Mutations in a minibinder against an MPN domain-containing protein from Oxalobacteraceae

Target sequence: MCRRQEEDAIISEALAILRRRTSRASYKRANSPTEVRRLLMLTYGAAEKEHFGILWLDVKNRIIKREILFTGTLASCSVYPREVVKAGLALNASGCILFHNHPSGMAEPSEADRLLTRHITQALGLVDMRVLDHIIVTGELAYSFAEHGEL

Starting binder sequence: FFDEEELTEEELEYKEQLQEILEVAEVIVEQMAKAGGKFNKVKVKFILREMREPRERILEGEDPEEAIEELKEYLRELLREYKKSRRQ

The two are predicted to dock like this:
């Protein structure tokens, strides 16, 4: 029993690593808003923990990096705009897409989501980096800030 | 008894914008230093010194919108110096 549980945990971790590596390749091939939303729903939609992340884009809006900024209970004090600016500058990014999932299954943004989006957008704007969208995903739904005129 | 005045929403917003601009300037300078020190240190020091006058105008409430736009232009100058240092 204990050896079986340890083996199952190792196999599960290995599969998670392989899934993350495969997902990275899929995001680099993505070239449309619809495909990006589909990939985010597949990757994070059913996740039990909240993940808040960023897709960094080059000047041709190609995804150059997917980065998780926060995992667990979302608190706006856990994502610091100066660290986001620092990461974008180091990557020579032109812009980004913000994303996160709601384990609750409710895709609409919270007040905290809107505030954090505004702060990140303002900070990146100071260095000429555009936030193209913020996408919230659940197991069945996706919400786009841009489609709702909230950017 | 309100000798110390509670900041208006507008005054608070300008001071928050100032703080954000100064933090971003610090980040740009930090990134330039990490690029191996091949940036124009004299020009960067000059830009940072020139930012003091509009900063003071914002703190004193003297044409803060214009002063914020001046600070943003200095920030763009810092960003241009950073981009130059990265190409080297």
């Amino acid at each position: 029993m204990c050896r079986r549980q340890e083996e199952d945990a190792i196999i599960s971790e290995a599969l998670a690593i392989l899934r993350r590596r495969t997902s990275r390749a899929s995001y680099k091939r993505a070239n449309s808003p619809t495909e990006v939303r589909r990939l985010l729903m597949l990757t994070y939609g059913a996740a039990e923990k909240e993940h808040f992340g960023i897709l960094w884009l080059d000047v041709k809006n190609r995804i150059i990096k997917r980065e998780i900024l926060f995992t667990g209970t979302l608190a706006s004090c856990s994502v610091y705009p100066r660290e986001v600016v620092k990461a974008g500058l180091a990557l020579n990014a032109s812009g980004c897409i913000l994303f996160h999932n709601h384990p609750s299954g409710m895709a609409e943004p919270s007040e905290a989501d809107r505030l954090l989006t505004r702060h990140i957008t303002q900070a990146l704007g100071l260095v000429d980096m555009r936030v193209l969208d913020h996408i919230i995903v659940t197991g069945e739904l996706a919400y786009s800030f841009a489609e709702h005129g909230e950017l | 008894f309100f000798d110390e005045e509670e900041l208006t929403e507008e005054e608070l917003e300008y001071k928050e914008q100032l703080q954000e601009i100064l933090e971003v300037a610090e980040v740009i300078v930090e990134q330039m230093a990490k690029a191996g020190g091949k940036f124009n240190k004299v020009k960067v020091k000059f830009i940072l010194r020139e930012m003091r006058e509009p900063r003071e105008r914002i703190l004193e409430g003297e044409d803060p919108e214009e002063a914020i736009e001046e600070l943003k232009e200095y920030l763009r100058e810092l960003l241009r110096e950073y981009k130059k240092s990265r190409r080297q």

All structures are computed, and every statement about binding is inferred from them rather than measured.

Round 1. Ile28Gln in binder helix 2 is combined with Lys72Glu in helix 4. Ile28 packs against target Val127, and Lys72 against target Leu126. The pair probably leaves the binder holding the target far less tightly, and the starting design remains the parent sequence. The variant cannot be placed reliably on the target. Either a polar amide beside Val127 or the charge reversal could be responsible.

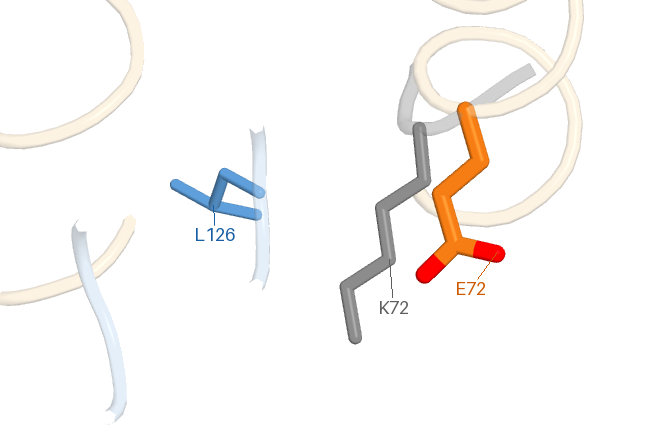
Lys72Glu near target Leu126, with the variant overlaid on the earlier design's pose, the old side chain gray, the new one orange and the target residue blue. In every panel, a dashed line is a polar contact in that particular model; the text counts only contacts that most of the models share.

Round 2. Glu20Val, in helix 2, replaces a residue that lies against target Gln122, Ala123 and Leu126 and hydrogen-bonds to the Ala123 backbone. The change seems to help predicted binding greatly, and the variant becomes the parent sequence. Val20 packs against Ala123 without the hydrogen bond. A compact hydrophobic group likely suits this largely nonpolar patch better than a carboxylate, which is costly to strip of water.

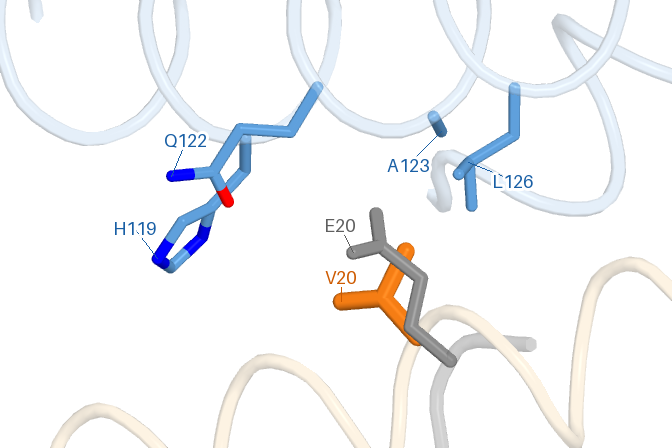
Glu20Val with target His119, Gln122, Ala123 and Leu126.

Round 3. Ile28Thr alters the binder side chain that rests on target Val127. The variant's affinity is estimated to be far lower than the parent's, and it is dropped. Thr28 only grazes target Leu89 and Val127. Threonine keeps isoleucine's branching but is shorter and carries a hydroxyl, so it probably fills this hydrophobic space poorly.

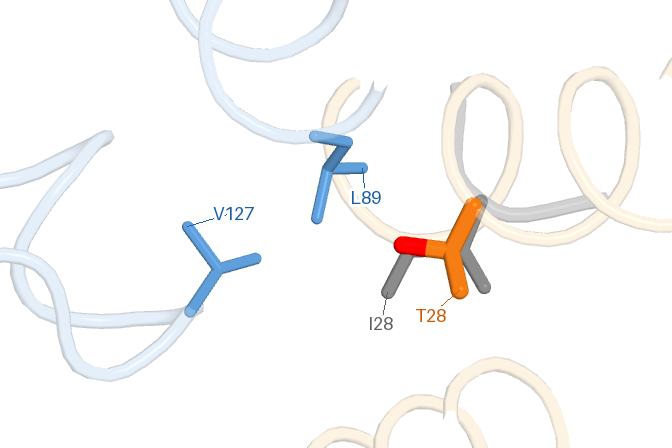
Ile28Thr with target Leu89 and Val127.

Round 4. Glu30Ile in helix 2 accompanies Tyr82Phe in helix 4. Binder Glu30 forms a salt bridge with target Arg82, while binder Tyr82 packs against target Leu89 and hydrogen-bonds to its backbone. The modelled complex is likely much looser than the parent's, and neither mutation is kept. No dependable binding arrangement emerges. Each mutation removes a group that makes a polar contact, and their effects cannot be separated.

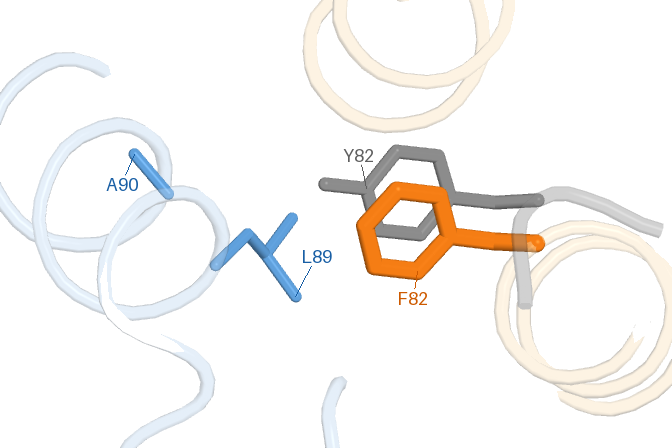
Tyr82Phe with target Leu89 and Ala90.

Round 5. Gln17Glu changes a helix 2 residue with no stable target contact. It probably leaves the binder holding the target about as tightly, and the parent stands. Glu17 also stays clear of the target, which may explain why the added charge matters little.

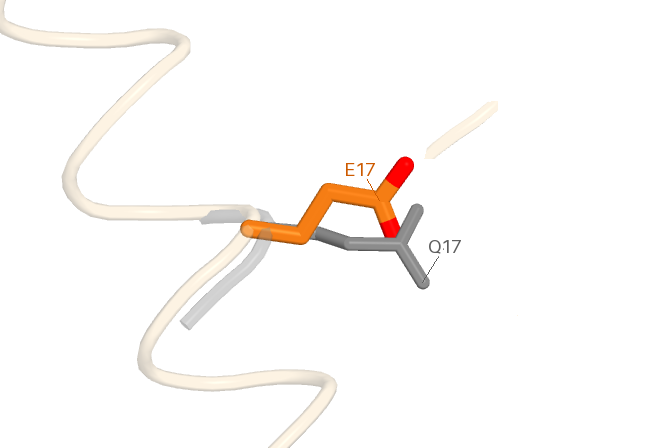
Gln17Glu, with no target residue near enough to draw.

Round 6. Leu79Asp replaces a helix 4 residue that packs against target Val127. The change seems to hurt predicted binding severely and is discarded. Asp79 still touches Val127 but sits near the like charge of target Asp128. Binder Lys83 gains a hydrogen bond to the Val127 backbone and binder Arg86 meets target Asn92, while binder Tyr82 loses its bond to Leu89. Repulsion and reduced hydrophobic cover plausibly outweigh the gains.

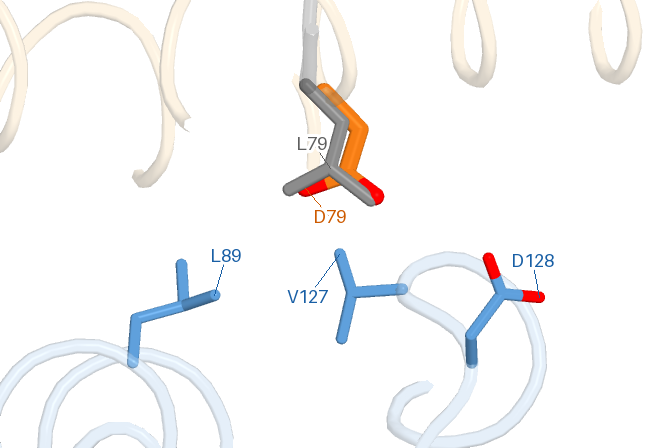
Leu79Asp with target Leu89, Val127 and Asp128.

Round 7. Lys72Gly and Leu79Tyr change the helix 4 residues lying against target Leu126 and Val127, respectively. Affinity is estimated to be lower than the parent's, so the pair is not adopted. Gly72 scarcely reaches Leu126, while Tyr79 spans target Leu89 and Val127. Binder Glu16 and Val20 gain contact with target His119, and binder Arg76 with Leu126, but binder Tyr82 and Arg86 lose their hold on Leu89. Glycine may cost both packing and helix stability, although neither mutation is tested alone.

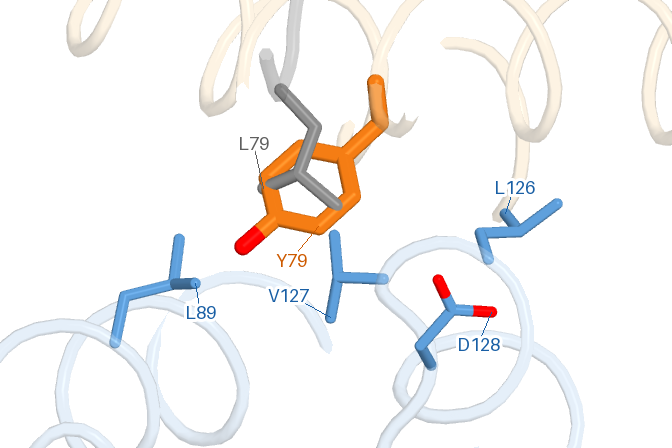
Leu79Tyr with target Leu89, Leu126, Val127 and Asp128.

Round 8. Ile28Tyr puts an aromatic ring at the binder position that contacts target Val127. The modelled complex is likely far looser than the parent's, and Ile28 stays. The prediction settles on no convincing pose. The ring may be too bulky for the space that isoleucine occupies.

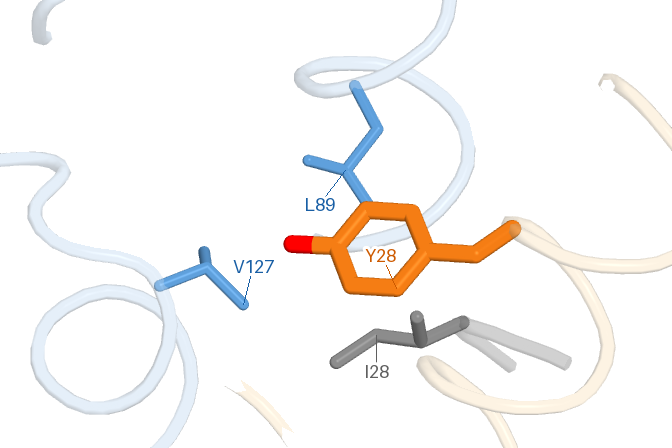
Ile28Tyr with target Leu89 and Val127.

Round 9. Gln31Arg in helix 2 is paired with Lys38Ala in a binder loop. Gln31 brushes target Lys86 and Leu89, and Lys38 has no lasting target contact. Together they probably leave the binder much less tightly bound, and both are dropped. Arg31 packs against target Leu89 and Ala90, while Ala38 remains away from the interface. Binder Leu79 gains contact with target Asp128, and binder Arg86 loses a hydrogen bond to the Ala90 backbone. Arg31 might disturb Arg86, but the contacts do not clearly explain so large a decline.

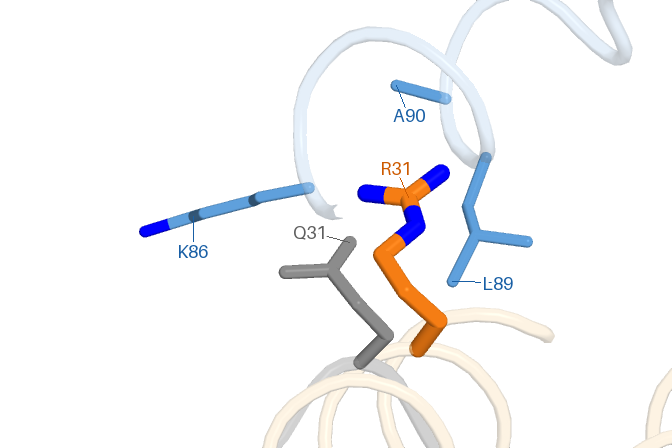
Gln31Arg with target Lys86, Leu89 and Ala90.

Round 10. Ile68Val shortens a helix 4 residue that makes no consistent target contact. The change seems to do little to predicted binding, and the parent is retained. Val68 is likewise outside the interface, though binder Arg86 now touches target Asn92. The binder apparently tolerates losing a methyl group here.

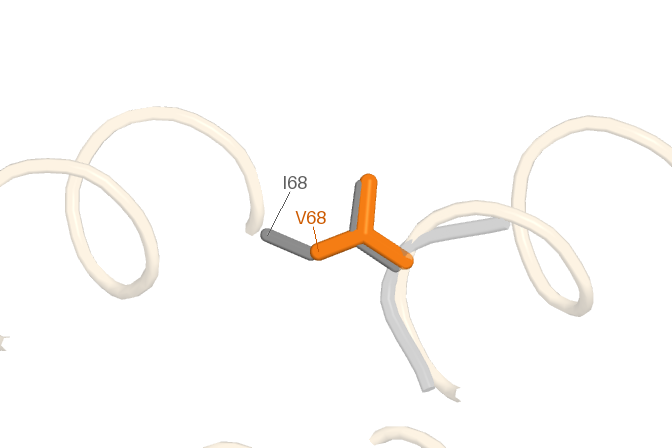
Ile68Val, with no target residue within drawing range.

Round 11. Glu23Met in helix 2 is combined with Leu79Tyr in helix 4. Glu23 has no persistent target contact, and Leu79 rests on target Val127. Affinity is estimated to be higher than the parent's, and this variant becomes the parent sequence. Met23 packs against target Pro81, Arg82 and Val85. Tyr79 covers target Leu89, Val127 and Asp128 and hydrogen-bonds to the Val127 backbone. Binder Glu16 gains a salt bridge with target Arg118, while binder Val24 loses contact with Val85. Both new side chains plausibly bury more nonpolar surface, but given round 7, tyrosine cannot be credited on its own.

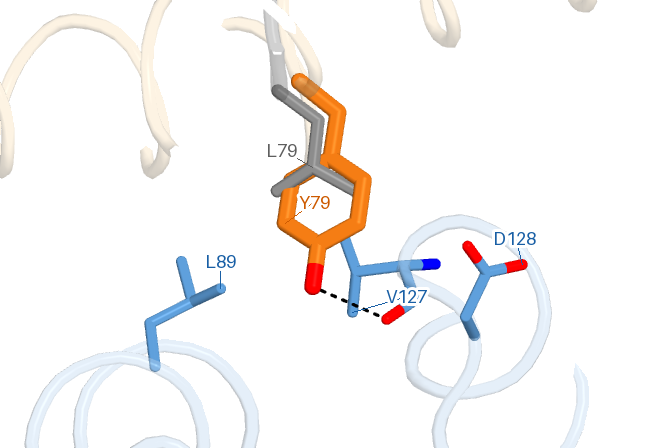
Leu79Tyr with target Leu89, Val127 and Asp128.

Round 12. Glu16Gln and Ile28Leu both fall in helix 2. Glu16 forms a salt bridge with target Arg118 and packs against and hydrogen-bonds to target His119, while Ile28 contacts target Val127. The modelled complex is likely about as tight as the parent's, and neither mutation is carried forward. Gln16 hydrogen-bonds to Arg118, and Leu28 keeps the Val127 contact. Leucine's similar size and hydrophobicity probably suffice, and the charge at position 16 appears dispensable in this pairing.

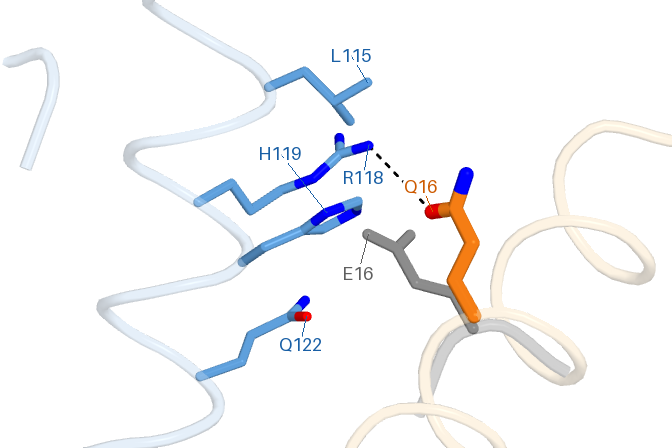
Glu16Gln with target Leu115, Arg118, His119 and Gln122.

Round 13. Val20Ile is paired with Tyr82Arg. Binder Val20 lies against target Gln122 and Ala123, and binder Tyr82 packs against target Leu89 and bonds to its backbone. The pair probably leaves binding about as tight, so the parent is unchanged. Ile20 additionally reaches target His119, and Arg82 of the binder reproduces both of tyrosine's interactions. Binder Gln31 gains packing against Leu89 and a hydrogen bond to the target Lys86 backbone, while binder Tyr79 leaves target Asp128. Arginine's long chain and hydrogen-bonding tip appear able to stand in for tyrosine.

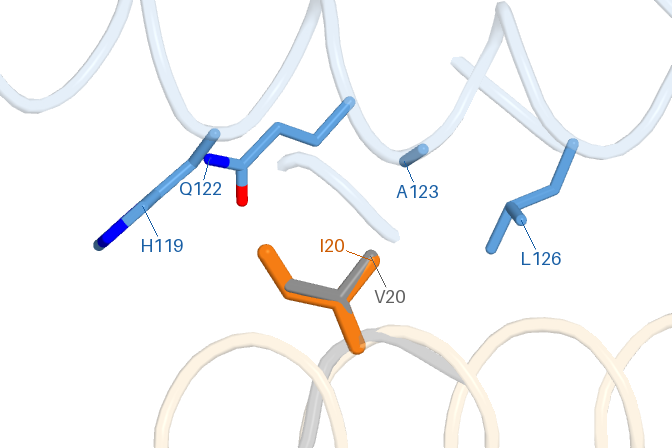
Val20Ile with target His119, Gln122, Ala123 and Leu126.

Round 14. Glu26Asp and Ile28Asn alter helix 2, where Glu26 forms a salt bridge with target Arg82 and Ile28 packs against target Val127. The combination seems to hurt predicted binding greatly and is set aside. Asp26 preserves the salt bridge, but Asn28 leaves Val127 and only skims target Leu89. Binder Gln31 settles against target Lys86 and Leu89, and binder Glu16 loses its hydrogen bond to target His119. In light of round 3, the small polar residue at position 28 is the likelier cause.

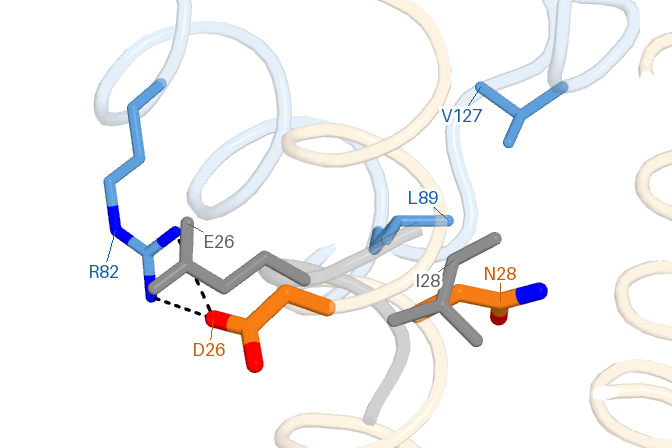
Glu26Asp and Ile28Asn with target Arg82, Leu89 and Val127.

Round 15. Lys34Arg exchanges basic residues at a helix 2 position with no regular target contact. Affinity is estimated to be close to the parent's, and Lys34 is kept. Arg34 finds no partner on the target either, consistent with a conservative change outside the interface.

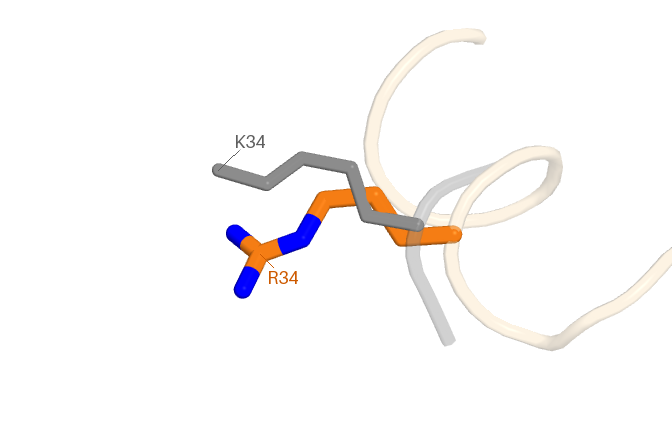
Lys34Arg, with no target residue close enough to show.

Round 16. Met23Gln is combined with Tyr79Ala. Binder Met23 packs against target Pro81, Arg82 and Val85, while binder Tyr79 covers target Leu89, Val127 and Asp128 and bonds to the Val127 backbone. The modelled complex is likely much looser than the parent's, and both mutations are discarded. The variant's position on the target is uncertain. Reducing hydrophobic cover on both helices probably undermines the interface, though each mutation's share is unknown.

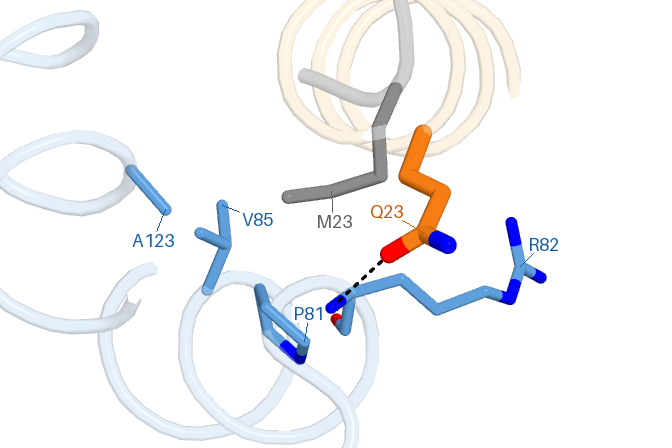
Met23Gln with target Pro81, Arg82, Val85 and Ala123.

Round 17. Tyr82Ala removes the binder ring that packs against target Leu89, along with the hydroxyl that bonds to its backbone. The mutation probably leaves the binder far less tightly bound and is not kept. Ala82 makes no stable target contact. Binder Gln31 gains contact with Leu89, and binder Tyr79 loses target Asp128. Alanine is evidently too short to do either of tyrosine's jobs.

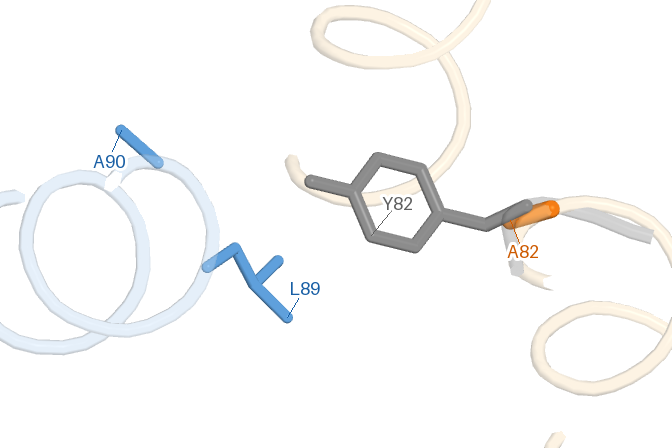
Tyr82Ala with target Leu89 and Ala90.

Round 18. Glu26Tyr and Tyr82Ser replace the binder residues that form a salt bridge with target Arg82 and engage target Leu89, respectively. The pair seems to hurt predicted binding severely, and the parent stands. Tyr26 makes only glancing contact with the arginine, Ser82 does not hold the target, and binder Arg86 loses its hydrogen bond to the target Ala90 backbone. Serine's hydroxyl probably lacks the reach, and the lost salt bridge may add to the cost.

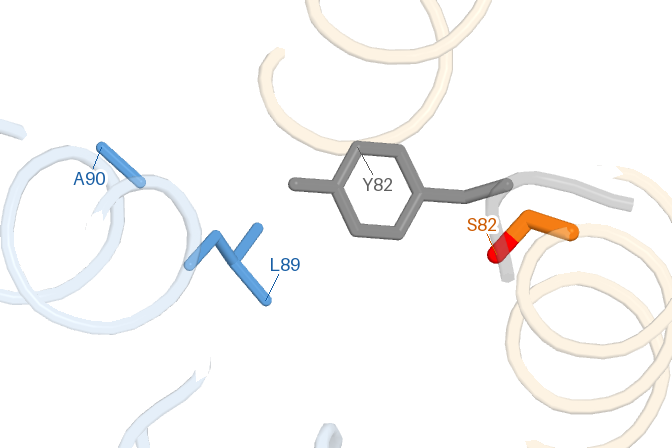
Tyr82Ser with target Leu89 and Ala90.

The best design is the round 11 variant, carrying Glu20Val, Glu23Met and Leu79Tyr. It is predicted to bind far more tightly than the starting binder, with a confidently modelled interface.

Final binder sequence: FFDEEELTEEELEYKEQLQVILMVAEVIVEQMAKAGGKFNKVKVKFILREMREPRERILEGEDPEEAIEELKEYLRELYREYKKSRRQ

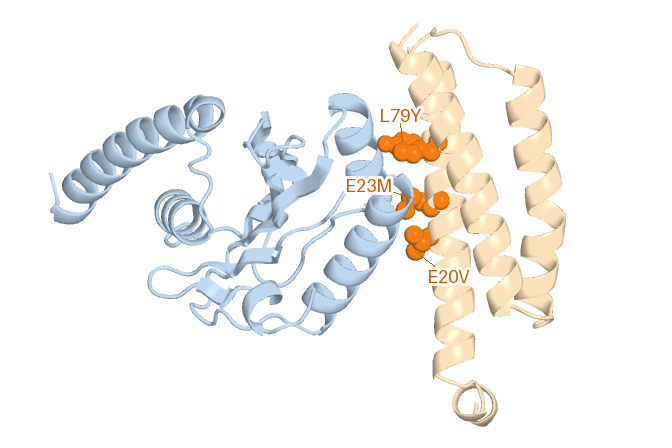
The final complex, with the target pale blue, the binder pale orange and the side chains that differ from the start as orange spheres.

The predictions favor a binder that uses helices 2 and 4 to cover the target's hydrophobic Val85, Leu89, Ala123, Leu126 and Val127. Binder position 20 suits valine or isoleucine over glutamate. Position 28 calls for a medium aliphatic residue, isoleucine or leucine, against target Val127. Methionine at 23 and tyrosine at 79 are favored as a pair. Binder Ile21, Val24, Lys72 and Leu75 surround target Leu126, and binder Val27 covers target Val85, although these positions are not individually tested.

Around this core, the favored designs place a long hydrogen-bond donor, tyrosine or possibly arginine, at binder position 82 to reach the target Leu89 backbone, supported by binder Arg86. They retain binder Glu26 and Glu30 beside target Arg82, and glutamate or glutamine at binder position 16 beside target Arg118. The predictions disfavor polar or bulky aromatic residues at binder position 28, short side chains at 82, and aspartate at 79 next to target Asp128. Conservative changes at binder positions 17, 34 and 68 make little predicted difference.